# Designing a nanobody against a Lacal_2735 family protein

Our target is a Lacal_2735 family protein from Flavobacteriaceae, possibly a single domain of it. The site we will look at is helical and mixes charged, polar and hydrophobic side chains.

Here is the target: MNRIELIQLQLKKLSRRHKQLLERAYNYKQTDSALSDFFEFRAIKLLNKMNRLKYLSRDLHQEQPMA

And here is the starting nanobody: QVQLVESGGGLVQPGGSLRLSCAASGFTFSSSGMTWVRQAPGKGPEWIAVIFRSGGTGRTDSTKGRFTISRDNAKNTLYLQMTSLKPEDTALYYCAKGERTRSGYYIDYRGPGTQVTVSS

Here is the predicted structure of the unmutated complex.
Amino acid sequence: MNRIELIQLQLKKLSRRHKQLLERAYNYKQTDSALSDFFEFRAIKLLNKMNRLKYLSRDLHQEQPMA
Amino acid sequence: QVQLVESGGGLVQPGGSLRLSCAASGFTFSSSGMTWVRQAPGKGPEWIAVIFRSGGTGRTDSTKGRFTISRDNAKNTLYLQMTSLKPEDTALYYCAKGERTRSGYYIDYRGPGTQVTVSS
């Protein structure tokens, strides 16, 4: 599996985890706002990781001279 | 209409400090979670701090206790206190009003940003 394919696989895993964290944040929104905030913050940290991988993927794509 | 205007950026030496401000209008500021986001040229956006409606805050590991988010609801103003600045902190800094949607966390509104340049 080449480097770009590994990044795309990792992005799919992170996207699934991100949606799970948002679902938990939503589920606690009305019953435990501190816990909801905790899950939302963890989701924000995952977004940063995903953004780093997306930009790495774009950089690697630009360095591949194939059609 | 929502407006966010950042100020307080500039050129600063490594180890220096800056306080960024974000003036907000056009929405109920005290009812919104707010974030600071930075973006360096050629890199992705990075959420560096969040303040929730509850007053709770969060900071990402990349800033490791050097940046503090706060708000003054009476002045509709968001702040970012930056200390121990490093060259890698050089970026455009903007405040953002984020909304959770059915599809995920989303920056709905942001200001034009204020440039922070850390160089000797």
């Amino acid at each position: 599996m080449n480097r770009i394919e590994l990044i795309q696989l990792q992005l799919k895993k992170l996207s699934r985890r991100h949606k799970q964290l948002l679902e938990r944040a939503y589920n606690y929104k009305q019953t435990d706002s501190a816990l909801s905030d905790f899950f939302e913050f963890r989701a924000i940290k995952l977004l940063n990781k995903m953004n780093r991988l997306k930009y790495l993927s774009r950089d690697l794509h630009q360095e591949q001279p194939m059609a | 209409q929502v407006q966010l205007v950042e100020s307080g950026g500039g050129l600063v030496q490594p180890g220096g400090s800056l306080r960024l401000s974000c003036a907000a209008s056009g929405f109920t500021f005290s009812s919104s979670g707010m974030t600071w986001v930075r973006q360096a040229p050629g890199k992705g956006p990075e959420w560096i701090a969040v303040i929730f409606r509850s007053g709770g805050t969060g900071r990402t590991d990349s800033t490791k206790g050097r940046f503090t988010i706060s708000r003054d609801n009476a002045k509709n103003t968001l702040y970012l206190q930056m200390t121990s600045l490093k060259p890698e902190d050089t970026a455009l800094y903007y405040c953002a009003k984020g909304e959770r949607t059915r599809s995920g966390y989303y920056i709905d509104y942001r200001g034009p940003g204020t440039q922070v340049t850390v160089s000797s």

Every structure and outcome we discuss is computed, and none comes from a binding experiment. Residues are numbered sequentially along each chain, without an antibody numbering scheme.

The site runs from target H18 to Y55. At the outset, the binder's framework residues P45 and W47 meet target I44, N48, N51 and Y55. The CDR2 loop covers target D37, E40 and F41, while CDR3 reaches toward K29, S36 and E40. We compare each design with its parent, the best design so far.

## 1. F52Y

We begin in CDR2, adding a hydroxyl to F52, whose ring lies against target D37, E40 and F41. Predicted binding is reduced, and the nanobody has no reliable placement on the target. Perhaps the hydroxyl is awkward to bury here, though we have no dependable contacts to check. We keep the parent.

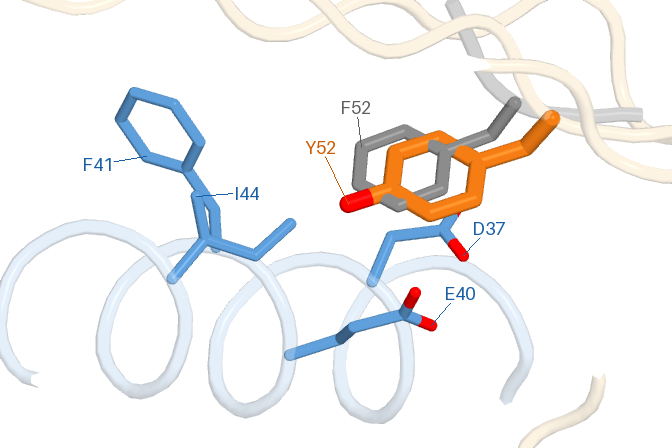
F52Y beside target D37, E40, F41 and I44, with the old side chain gray, the new one orange and target residues blue. The close-ups each come from a single predicted structure, whose polar contacts are dashed; the text follows the consensus of the predictions, so the two can differ.

## 2. S54T

Nearby, binder S54 hydrogen-bonds to target D37. Making it threonine leaves predicted binding essentially unchanged. T54 forms the same bond, so its extra methyl group seems to add little, and serine stays.

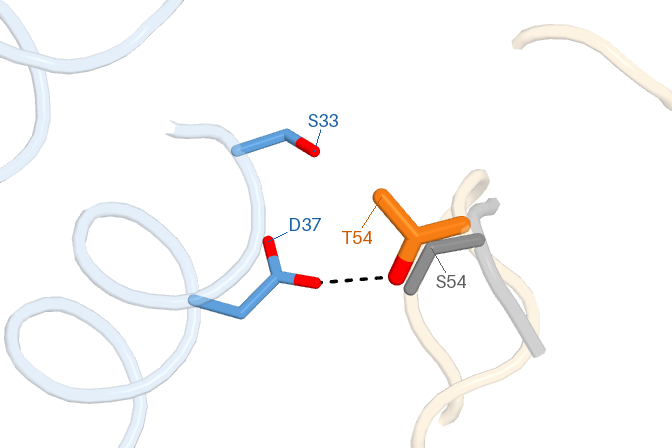
S54T with target S33 and D37.

## 3. S54G/G58A/Y105F

Now take three mutations together. In CDR2, S54 bonds to target D37 and G58 grazes target F41; in CDR3, Y105 just reaches target L22. The combination reduces predicted binding and gives no trustworthy bound arrangement. Glycine lacks the hydroxyl that bonded to D37, which may matter, but we cannot separate the three effects.

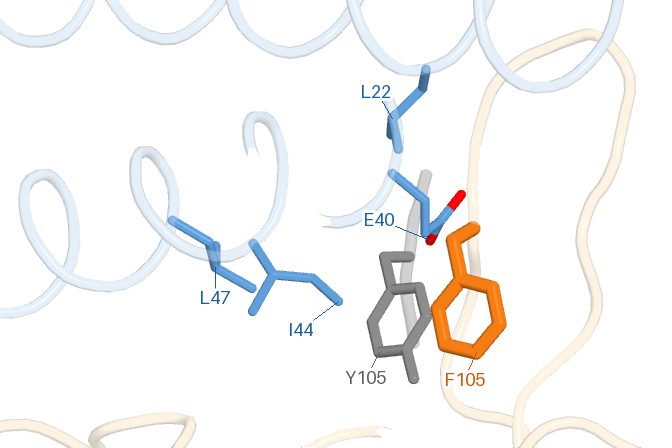
Y105F among target L22, E40, I44 and L47.

## 4. F52S/R59E/Y105F

Here we replace F52, which rests on target D37, E40 and F41, along with CDR2's R59 and CDR3's Y105, which skim target F41 and L22 respectively. Predicted binding is greatly reduced, and the binder's position becomes uncertain. Losing the F52 ring is a plausible cause, although the charge reversal or Y105F could contribute.

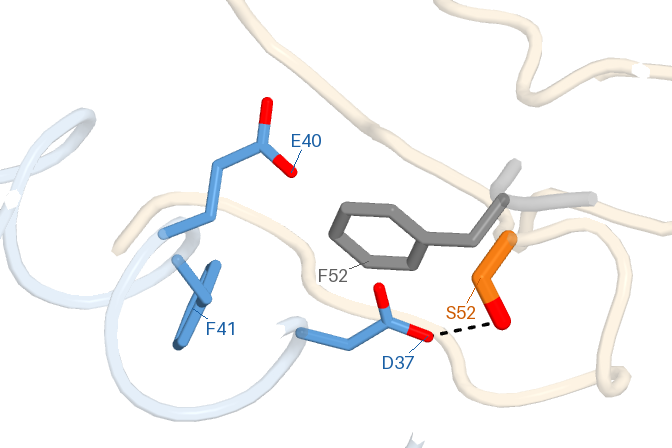
F52S facing target D37, E40 and F41.

## 5. R100Y

Consider R100 in CDR3. It forms a salt bridge with target E40 and a hydrogen bond with S36, and it sits near the target's positively charged K29. With tyrosine here, predicted binding is improved, and this design becomes the parent.

Y100 keeps the S36 bond and lies against target L22, A25, Y26 and E40. Binder Y105 also settles onto target L22 and I44. Broader packing and relief of charge repulsion probably outweigh the lost salt bridge.

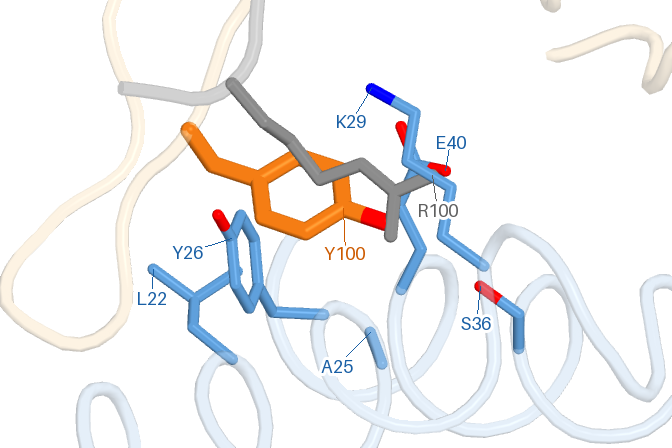
R100Y amid target L22, A25, Y26, K29, S36 and E40.

## 6. T35I/G58N/S103M

This design alters all three loops. T35 in CDR1 has no lasting target contact, G58 grazes target F41, and S103 in CDR3 brushes target K19. Predicted binding is about unchanged, so the parent stands.

I35 only skims target I44, and M103 finds no steady partner. N58 now rests on target F41, but binder F52 loses that contact, so we may simply have traded one for another.

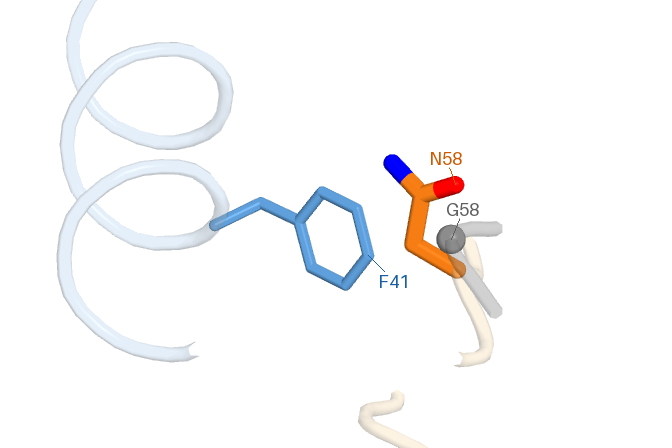
G58N next to target F41.

## 7. S54T/G104E/Y105V

In this parent, S54 lightly touches target D37, and CDR3's G104 brushes target H18 and L22. Y105 lies across target L22, E40, I44 and L47, and hydrogen-bonds to E40. Mutating all three reduces predicted binding.

T54 grazes target S33 and D37, while E104 and V105 scarcely reach L22. The missing tyrosine ring is our likeliest explanation, though this design does not isolate it.

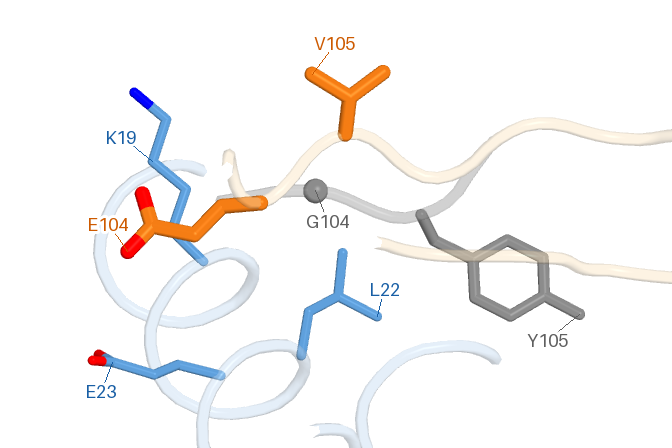
Y105V and G104E near target K19, L22 and E23, with the old binder superimposed on the new pose.

## 8. F52R

Binder F52 touches two acidic target residues, D37 and E40, as well as F41. What happens with arginine? Predicted binding is sharply reduced.

R52 does form salt bridges with both acids, but it no longer packs against F41. Charge pairs must compete with water, and these apparently cannot replace a well-seated nonpolar ring.

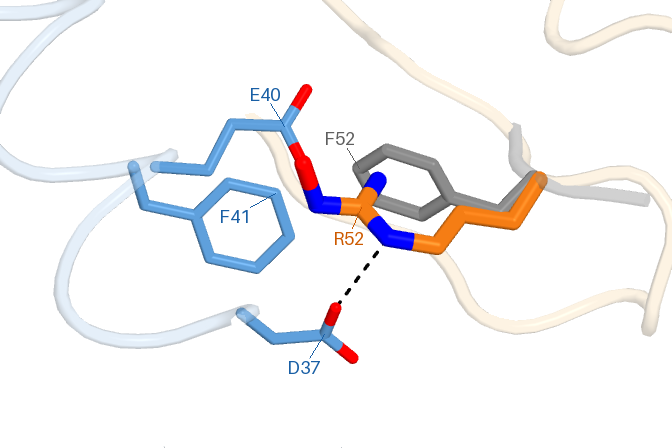
F52R with target D37, E40 and F41, the old binder overlaid on the new pose.

## 9. R102K

In CDR3, R102 leans on target E23 and Y26. With lysine, we see predicted binding roughly unchanged. K102 keeps both contacts and the positive charge, which likely makes the swap tolerable. We stay with arginine.

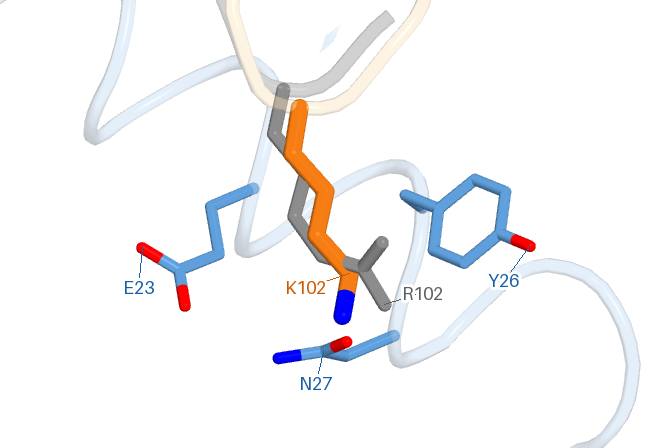
R102K alongside target E23, Y26 and N27.

## 10. F52K/R102I/S103P

These mutations replace F52, which sits on target D37, E40 and F41; R102, on target E23 and Y26; and S103, at the edge of target K19. The reduction in predicted binding is large, and no convincing complex emerges. That fits the other F52 replacements, although isoleucine may fit poorly and proline could distort CDR3.

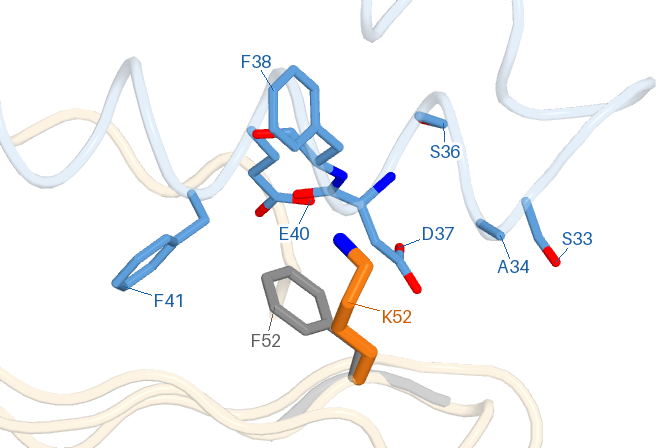
F52K near target D37, E40, F41 and their neighbours, with the variant placed on the earlier design's pose.

## 11. S103E

Binder S103 makes only glancing contact with target K19, and now it alone becomes glutamate. This improves predicted binding, so we carry S103E forward with R100Y.

The longer, negative side chain forms a salt bridge with K19, the likely source of the gain. Elsewhere, binder Y105 loses its packing on target L22, and binder Q39 bonds to target Y55. That bond also appears in designs that bring no gain, so it explains little.

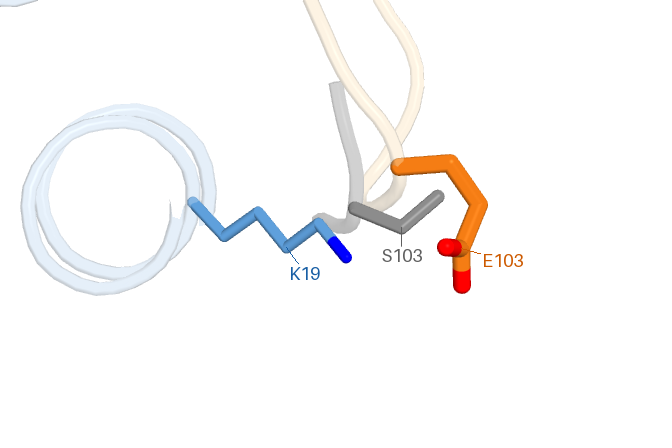
S103E opposite target K19.

## 12. Y105V

Binder Y105 now rests on target E40, I44 and L47 and has a backbone hydrogen bond with H18. When valine takes its place, predicted binding is reduced.

V105 holds no steady contact, and the bridge from binder E103 to target K19 disappears too. Valine is probably too short to reach this patch, and the ring may also help position the loop.

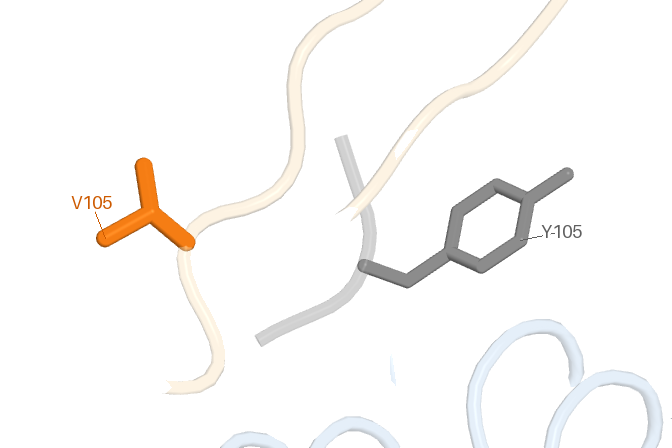
Y105V, with the old binder overlaid on the new pose and no target residue near enough to draw.

## 13. R102H

In the current parent, R102 only skims target K19 and E23. Histidine leaves predicted binding virtually unchanged and is not kept. H102 grazes K19, binder Y100 gains a bond to the backbone of target Y26, and binder Q39 and P45 lose contact with target Y55. Position 102 seems fairly tolerant.

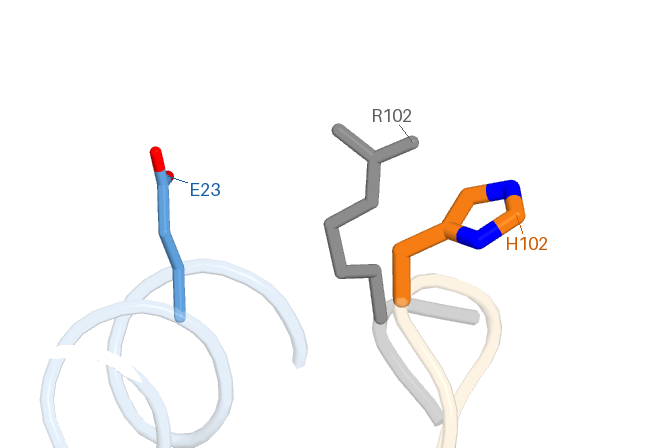
R102H beside target E23.

## 14. F52R

We meet this mutation again, now with E103 present and F52 still against target D37, E40 and F41. Predicted binding is greatly reduced.

R52 bridges both acids and binder D61 pairs with target K45. However, binder W47, V50 and S54 lose their respective contacts with target I44, F41 and D37. The phenyl ring may therefore help seat its neighbours.

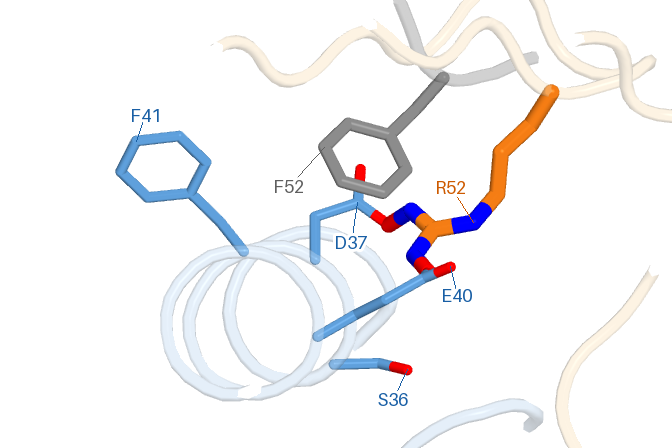
F52R among target S36, D37, E40 and F41.

## 15. G33K/G56S/Y105V

Neither G33 in CDR1 nor G56 in CDR2 has a stable contact, while Y105 engages target H18, E40, I44 and L47. Together, these mutations reduce predicted binding.

K33 forms a salt bridge with target E40, and S56 brushes D37. But V105 has no steady partner, and binder S54 and E103 lose their bonds to target D37 and K19. As in design 12, losing the tyrosine could account for the result.

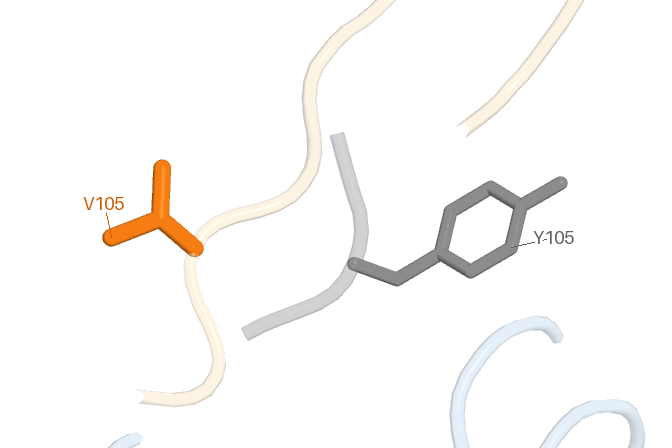
Y105V, with the old binder superimposed on the new pose and no target residue within drawing range.

## 16. G56S/G104E/D108Q

G56 and CDR3's D108 have no persistent target contacts, and G104 just reaches target H18 and L22. With all three mutated, predicted binding is improved, and we have a new parent.

Their own contacts hardly explain it: S56 grazes target D37, E104 grazes L22, and Q108 has no steady partner. The effect may be indirect, since binder E99 gains a salt bridge with target K29 and Y105 returns to target L22, even as hydrogen bonds to target H18, D37 and Y55 disappear. No single mutation can take the credit.

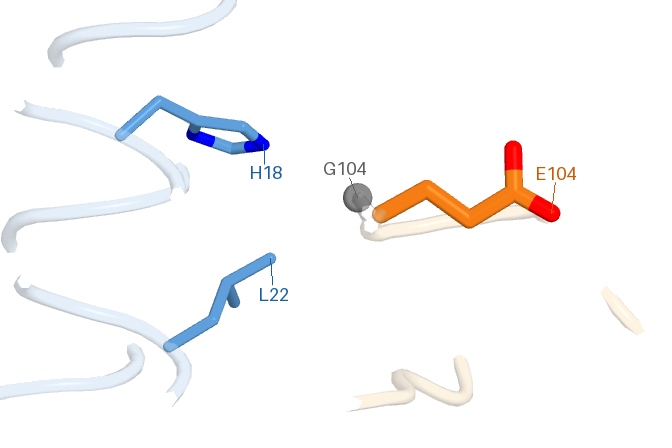
G104E near target H18 and L22.

## What this target wants

Design 16 is our best overall. It carries G56S/R100Y/S103E/G104E/D108Q, and its predicted binding is greatly improved over the start, with a confidently modelled interface.

Here is its sequence: QVQLVESGGGLVQPGGSLRLSCAASGFTFSSSGMTWVRQAPGKGPEWIAVIFRSGSTGRTDSTKGRFTISRDNAKNTLYLQMTSLKPEDTALYYCAKGEYTREEYYIQYRGPGTQVTVSS

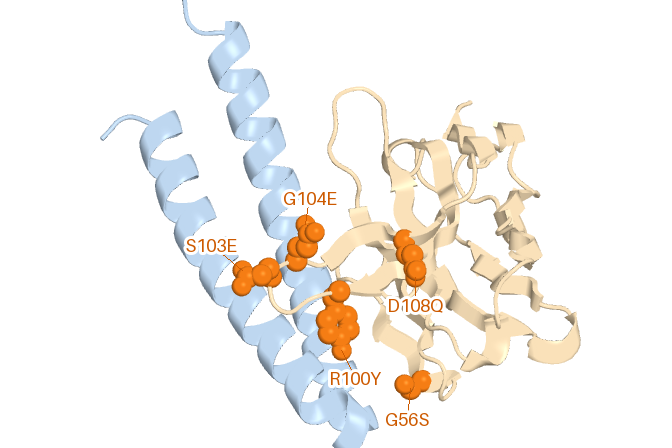
The whole final complex, with the target pale blue, the binder pale orange and side chains that differ from the start as orange spheres.

The predictions favor three aromatic anchors on the binder: F52 against target D37, E40 and F41; Y100 against target L22, A25, Y26 and E40; and Y105 against target L22, E40, I44 and L47. Binder P45, W47 and V50 extend this surface, though we never vary them.

Around those rings, the predictions favor acidic side chains facing the target's lysines: E103 with K19 and, less directly supported, E99 with K29. Binder position 54 tolerates threonine, and 102 tolerates lysine or histidine.

For predicted binding, avoid shrinking Y105 to valine or making F52 polar or charged. Even beside the target's acids, the predictions favor a well-packed ring over arginine at both 52 and 100.